Biochemist: The target is a lipoyl-binding domain-containing protein from Planctomycetota: MIKEIKMPDVGTTVESVILIKWLKKEGEQVKRGESICEVQTDKANVEIESIASGVLLKQIVAEDSEISVGTIIAYIGEPGESIPK

The starting antibody Fv, numbered sequentially along each chain, heavy (HC) and light (LC), is: VH: QVQLLQGGAGLLKPSETLSLTCAVYGGPLRRYLWSWIRQPPGKGLEWIGEILDSSLTIYNPSLESRISISVDTSKNQVFLRVRFVTAADTAVYFCSGANYLESQGFIADIWGQGTMVTVSS VL: DIVMTQSPLSLPVTPGEPASISCRSSQSLKLSSGRSNLVWYLQKPGQAPHLLIYLASNRFSGVPGRFSGSGSGTDFTLKISRVEVEDVGVYYCMQMVSDFFTFGQGTKLEIK

In silico complex, binder last:
Amino acid sequence: MIKEIKMPDVGTTVESVILIKWLKKEGEQVKRGESICEVQTDKANVEIESIASGVLLKQIVAEDSEISVGTIIAYIGEPGESIPK
Amino acid sequence: QVQLLQGGAGLLKPSETLSLTCAVYGGPLRRYLWSWIRQPPGKGLEWIGEILDSSLTIYNPSLESRISISVDTSKNQVFLRVRFVTAADTAVYFCSGANYLESQGFIADIWGQGTMVTVSS
Amino acid sequence: DIVMTQSPLSLPVTPGEPASISCRSSQSLKLSSGRSNLVWYLQKPGQAPHLLIYLASNRFSGVPGRFSGSGSGTDFTLKISRVEVEDVGVYYCMQMVSDFFTFGQGTKLEIK
């Protein structure tokens, strides 16, 4: 089953962050608790951890994009699993 | 300073639905990963499940068919429902919040005081 | 499921003496960073659990320096360098690597 990873509220007063870089590649195995990307907030750069285990099937957000809290940023699932359009 | 106030029914008959609430004061719900944990009298801790952002839920597989965890963001409350209870569901039930700490991830550092639930035999 | 096994289950100690609690997991808890996602909790009598150690060896804020965690992969240890009366309670390890978390059975630390 596909699991949607959303940008969490990382303790800022602002509703958006900038995705600086991905730390996991599409096709890479991810364990729960591993960092998948780094974002820039109004306070600091923060690594975003996956709360699901599986294969990183799709990076939704491009590096250097501004994104809001709650935006789907990645899909995690079984190898070869079809992702939503 | 975030504080958790637990509420809900304490005494149930078999086959009833257990409903518990966890009211959150001093912070927004979306900032935390919310969990429910239970402890039968004199026994160890059992993780029940969690919810993030009112939508992503993960449940203990042994309970998954009978439980639901949900949030009401307008009331700043987290809920646990357990259907078809039996005496085996008698336990103290805790809600817990895992704060998102930069570079550390979610760290479960906030706990409610627990609600004793007794299911009669 | 990742099974967590603690030993001993009962640990009577004299105040001022060291104590050591073992936790073993049925699968590796190691993340790609090399750190192991293992936490330790203490549940004092009549209270909810509170966090002592996260990521196997990191003391949580406000936890006394006499507590230390060590280990990696599947074998972990919590040590108390000098036990104090306030340390009585049940100690639990918990893994945070699978989609759902599991606790060890608990180790009851008592003053003898």

Structural biologist: All structures and binding effects here are model predictions, so experiments might show otherwise.

Biochemist: What is the net effect of LC K30->L on binding?

Structural biologist: None is predicted. Both residues hydrogen-bond to target K31 through the backbone, which needs no particular side chain. HC R30 loses a salt bridge to target E15 at no evident cost. The starting design remains the parent, our best so far.

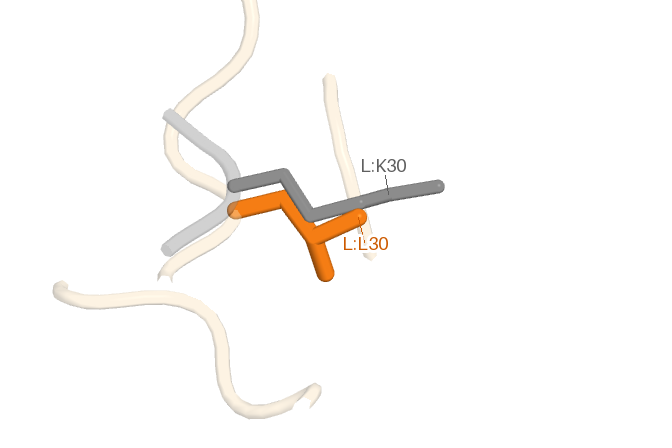
LC K30->L, with no target residue close enough to draw; close-ups show old side chains gray, new ones orange and target residues blue. These views use one predicted model apiece and draw its polar contacts as dashes; the text follows the consensus of the predictions, so the two can differ.

Biochemist: Tell me whether HC Y100->F + LC S32->T affects binding.

Structural biologist: It seems to: predicted binding weakens. HC Y100 lies against target V10, V46 and I48 and hydrogen-bonds to the backbone of E47 and E49, while LC S32 bonds to target K24 and E34. Removing tyrosine's hydroxyl or adding threonine's methyl could upset these bonds, but the variant cannot be placed reliably, and neither edit can be blamed alone.

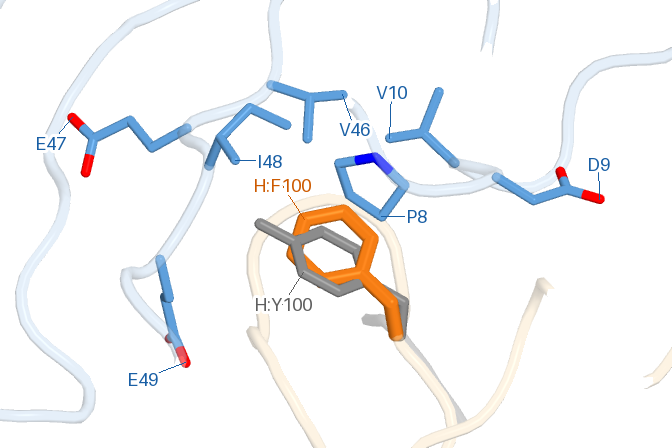
HC Y100->F, with target P8 to V10 and V46 to E49.

Biochemist: Would LC S32->N be a step backward?

Structural biologist: No, the prediction is more like standing still. Asparagine gives up serine's side-chain hydrogen bonds to target K24 and E34, but rests against E34 and keeps the backbone bond to it, which may suffice.

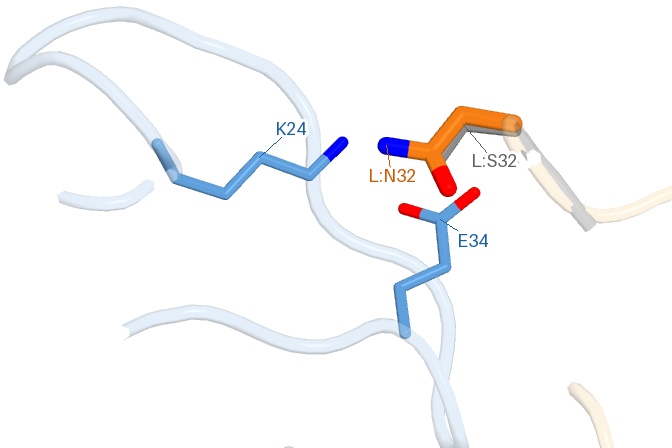
LC S32->N, with target K24 and E34.

Biochemist: Would LC M96->L disrupt binding?

Structural biologist: No, it enhances predicted binding, and this variant becomes the parent. Both residues only graze target R32, so the benefit may be indirect. HC L101 now meets target V10, and HC F106 meets target G33 and E49, while HC Y100 lets go of target V10 and E47. Perhaps the less flexible leucine helps that HC loop settle differently.

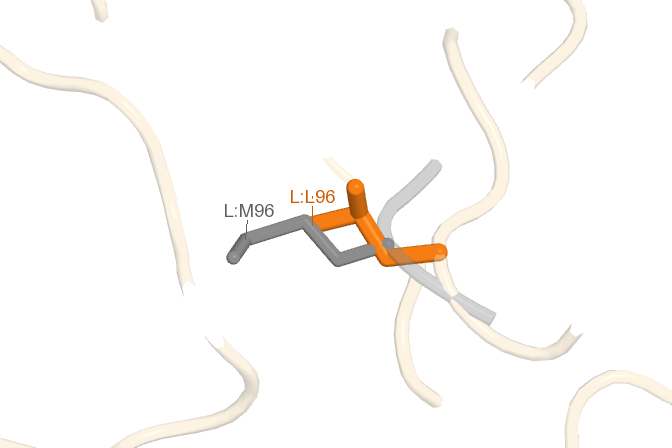
LC M96->L, with no target residue close enough to draw.

Biochemist: What is the net effect of giving the parent LC F101->L?

Structural biologist: A large predicted gain, so it is carried forward. Leucine sits against target R32 as phenylalanine does, and HC I58 gains contact with target I51. A smaller side chain may let the surfaces fit more closely, though the contacts hardly explain so large an effect.

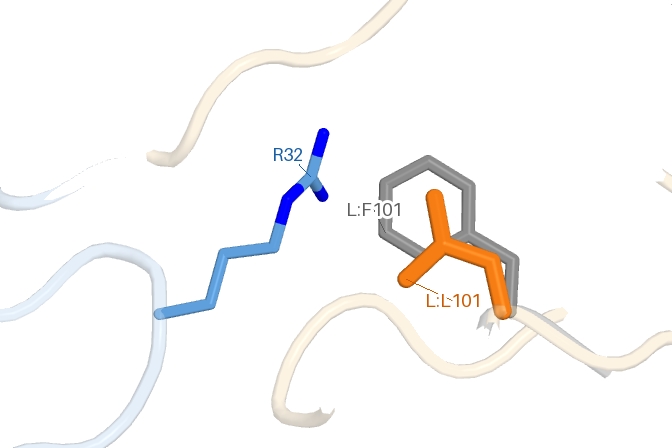
LC F101->L, with target R32.

Biochemist: Tell me whether HC I58->F changes binding.

Structural biologist: It doesn't appear to in the predictions. The ring keeps isoleucine's contacts with target K3 and I51 and also reaches A52, but the extra surface brings no clear benefit. The parent stays.

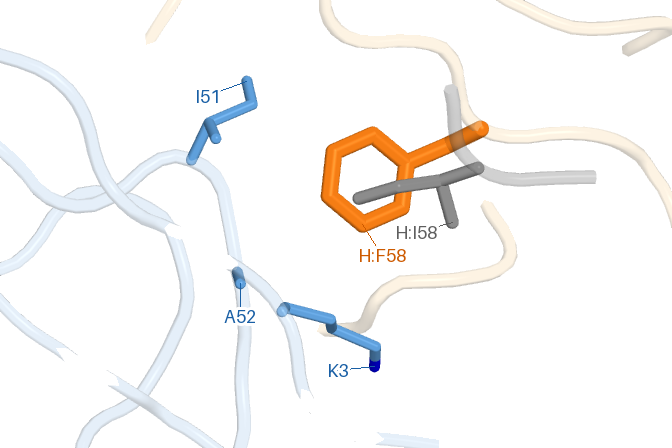
HC I58->F, with target K3, I51 and A52.

Biochemist: Would LC K30->L set this parent back?

Structural biologist: No, modelled binding holds level. The backbone hydrogen bond to target K31 again survives, suggesting that the binder's positive charge here is dispensable.

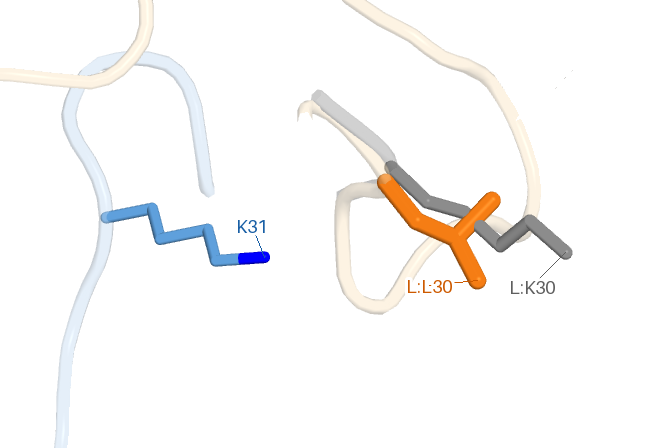
LC K30->L, with target K31.

Biochemist: Would HC L52->F disrupt binding?

Structural biologist: Yes, predicted binding suffers. Phenylalanine keeps leucine's contact with target I51 and adds P8, but HC R30 and R31 lose their salt bridges to target D9, and HC F106 leaves target G33. The bulkier ring may nudge neighboring loops out of place.

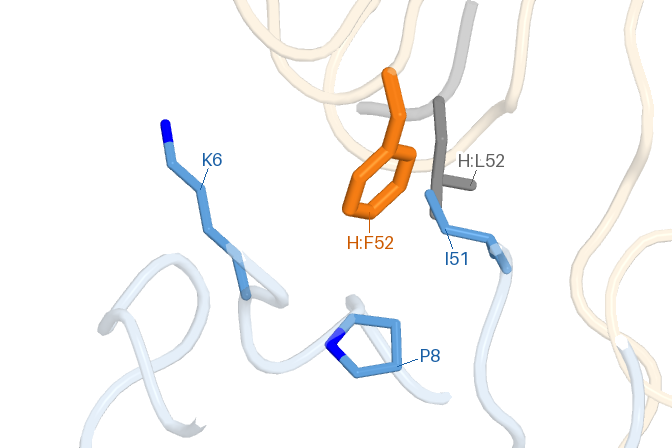
HC L52->F, with target K6, P8 and I51.

Biochemist: What does LC S98->D do to binding overall?

Structural biologist: No net effect is predicted. Serine and aspartate both just brush target R32 and S53, and the new negative charge forms no salt bridge with that arginine.

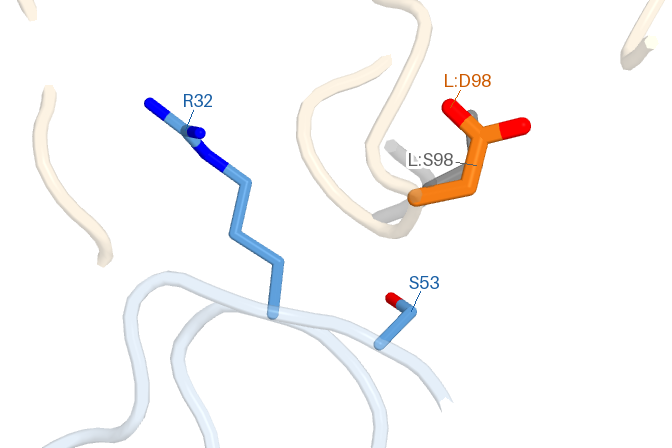
LC S98->D, with target R32 and S53.

Biochemist: Tell me whether LC K30->V affects binding.

Structural biologist: It isn't predicted to. Even short, branched valine preserves the backbone hydrogen bond to target K31, as lysine and leucine do.

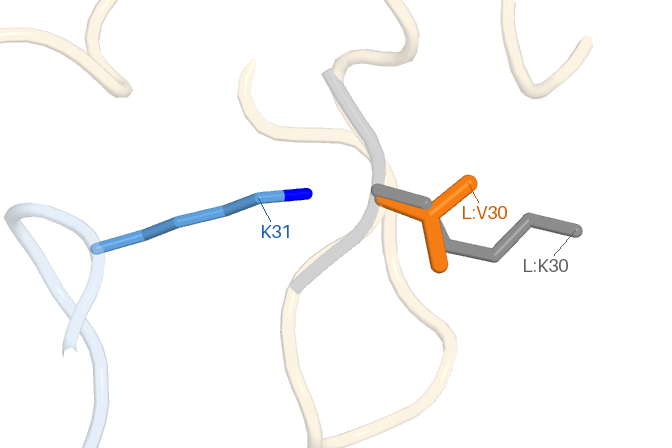
LC K30->V, with target K31.

Biochemist: Would HC L56->I be a step backward?

Structural biologist: No, computed binding stands still. Leucine skims target K3, E4, I5 and I51, whereas isoleucine leans on target K6, and HC I58 loses touch with target K3. That looks like an even trade.

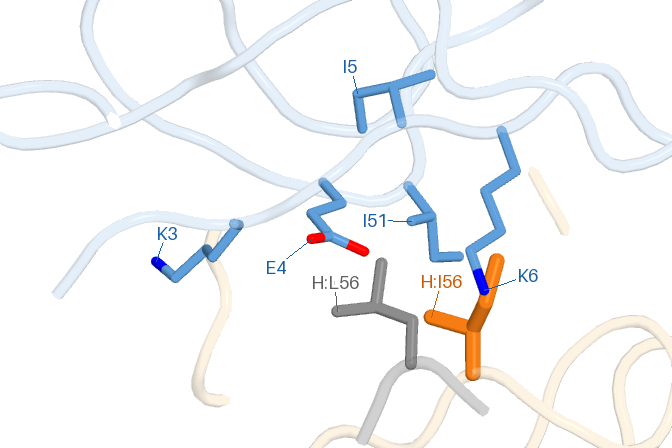
HC L56->I, with target K3 to K6 and I51.

Biochemist: Would HC R31->N disturb binding?

Structural biologist: No, predicted binding looks undisturbed. Asparagine still touches target D9, but lacks arginine's salt bridge to it and its contact with target T12. HC R30 also pairs with that aspartate, which may make this charge redundant.

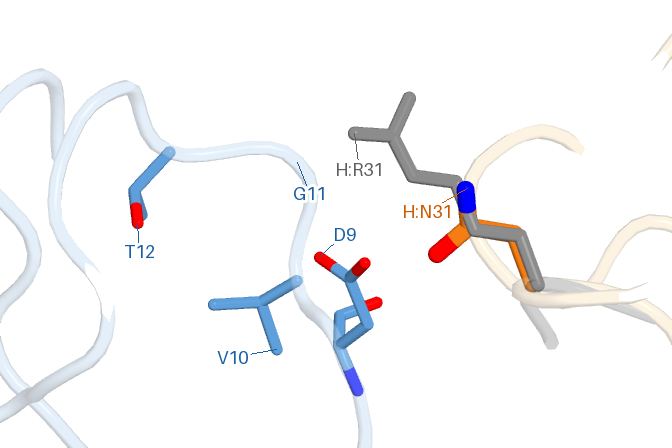
HC R31->N, with target D9 to T12.

Biochemist: What is the net effect of HC I58->F + LC K30->L?

Structural biologist: Neither gain nor loss is predicted. Each behaves as it does alone: the ring adds target A52 to its K3 and I51 contacts, and the leucine's backbone still bonds to target K31. Neither edit is kept.

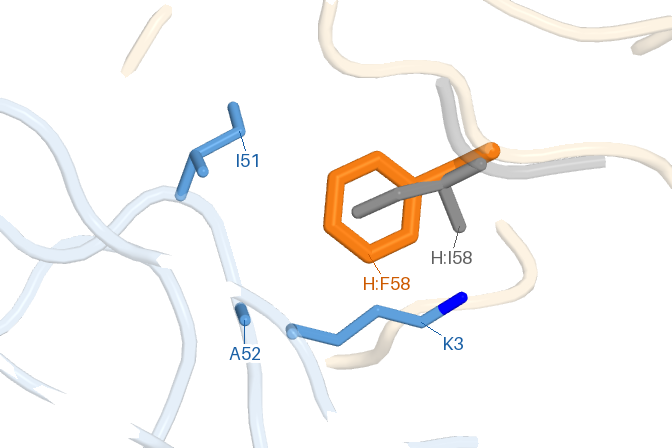
HC I58->F, with target K3, I51 and A52.

Biochemist: Tell me whether LC V97->E matters for binding.

Structural biologist: It seems to: modelled binding weakens. Glutamate keeps valine's packing against target K31 and its backbone bonds to target R32 and S53, so the contacts don't explain the loss. One possibility is the cost of partly burying a charge without a salt bridge.

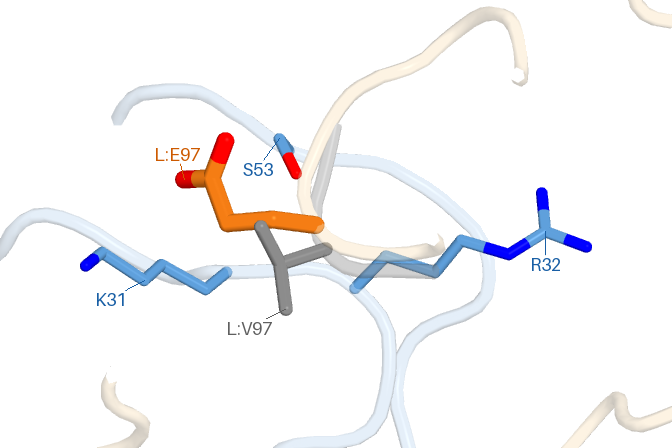
LC V97->E, with target K31, R32 and S53.

Biochemist: Would LC S32->K be a step backward?

Structural biologist: Yes, predicted binding worsens. Lysine keeps the backbone bond to target E34 and gains a salt bridge to E28, but loses serine's packing against E34 and comes close to target K24. Repulsion between the lysines may outweigh the bridge, which would fit the tolerance for neutral asparagine.

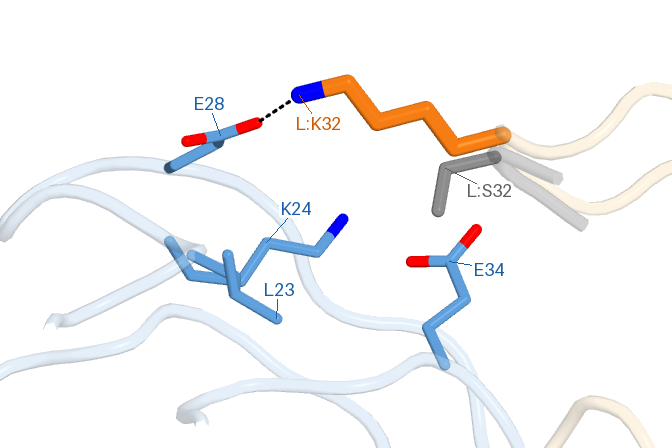
LC S32->K, with target L23, K24, E28 and E34.

Biochemist: Would HC L52->F + LC K30->L disrupt binding?

Structural biologist: Yes, predicted binding falls sharply. The ring again adds target P8 to I51, and the LC backbone bond to target K31 holds. HC I58 loses target K3 and I51, and HC L101 loses target V10, although HC Y100 picks that valine up and HC D53 forms a salt bridge with target K6. The single edits point to the ring as the likelier cause, but don't explain why the pair fares so badly.

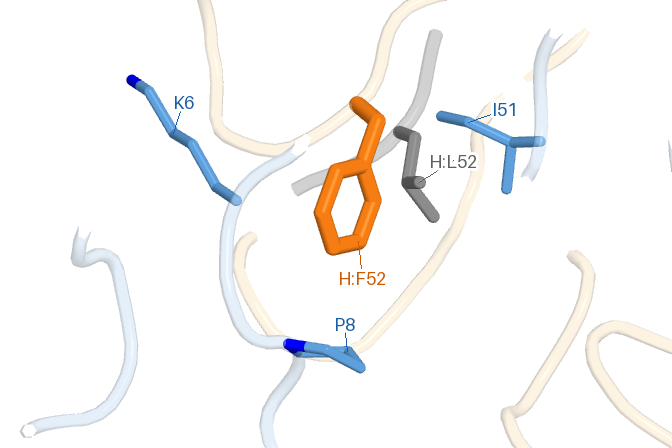
HC L52->F, with target K6, P8 and I51.

Biochemist: What is the net effect of HC I58->F + LC L31->Y?

Structural biologist: A net gain in predicted binding, making this variant the parent. LC L31 touches target K31 and E34; tyrosine covers the whole stretch from K31 to E34 and hydrogen-bonds to the R32 backbone. LC S32 gains hydrogen bonds to target K24 and E34, and the LC L96 backbone gains one to target R32. HC F58 again reaches target A52, but is neutral alone, so the tyrosine probably drives the gain, perhaps with its help.

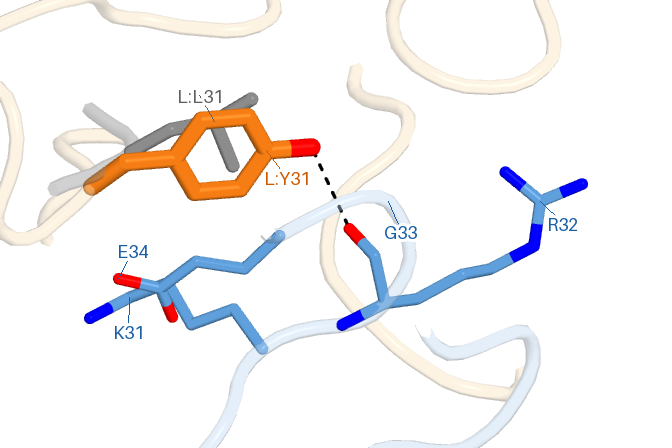
LC L31->Y, with target K31, R32, G33 and E34.

Biochemist: Tell me whether HC L52->F affects binding in this parent.

Structural biologist: It seems to: predicted binding weakens. Both residues rest against target I51, so the contacts offer no explanation, though a site too tight for the ring would fit every variant carrying it.

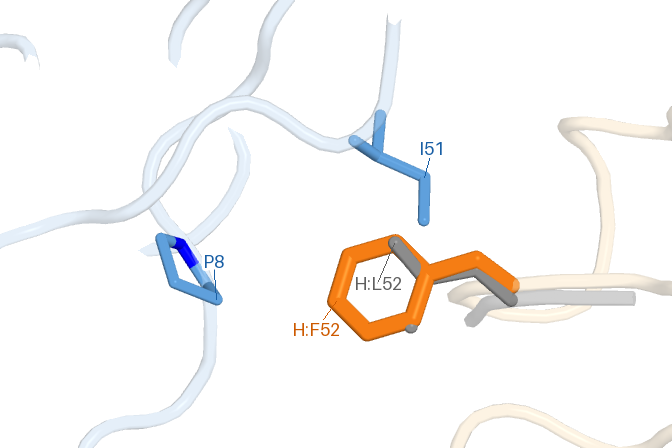
HC L52->F, with target P8 and I51.

Biochemist: Which variant ranks best overall?

Structural biologist: HC I58->F + LC L31->Y + LC M96->L + LC F101->L, which is predicted to bind far better than the start, with a confidently modelled interface. Its sequence is: VH: QVQLLQGGAGLLKPSETLSLTCAVYGGPLRRYLWSWIRQPPGKGLEWIGEILDSSLTFYNPSLESRISISVDTSKNQVFLRVRFVTAADTAVYFCSGANYLESQGFIADIWGQGTMVTVSS VL: DIVMTQSPLSLPVTPGEPASISCRSSQSLKYSSGRSNLVWYLQKPGQAPHLLIYLASNRFSGVPGRFSGSGSGTDFTLKISRVEVEDVGVYYCMQLVSDFLTFGQGTKLEIK

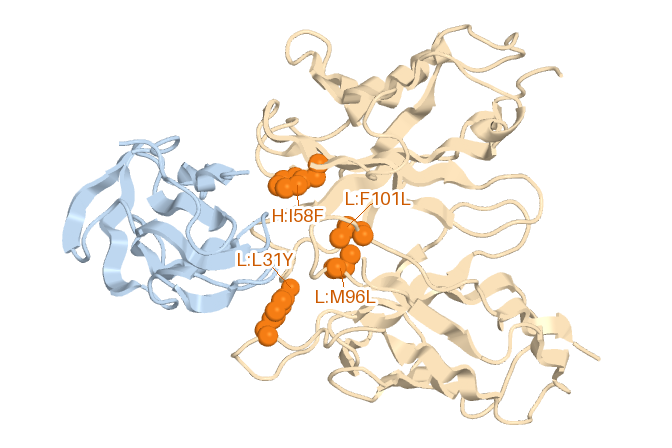
The whole final complex, target pale blue and binder pale orange, with side chains that differ from the start as orange spheres.

Biochemist: What does this target want from a binder?

Structural biologist: The predictions favor a close fit around target K31 to E34: tyrosine at LC 31, a small neutral polar residue at LC 32, leucines at LC 96 and 101, valine at LC 97, and HC E50 pairing with target R32. They also favor a hydrophobic cluster of HC L33, L52, F106 and phenylalanine or isoleucine at 58 around target I51. HC Y100 and L101 cover target P8 and V10, and HC R30 pairs with target D9. Several of these roles rest on modelled contacts alone.

LC 30, LC 98, HC 31 and HC 56 tolerate the edits tried. The predictions disfavor phenylalanine at HC 52, lysine at LC 32, glutamate at LC 97, and HC Y100->F + LC S32->T together. An added contact or salt bridge is best judged alongside what it displaces or repels.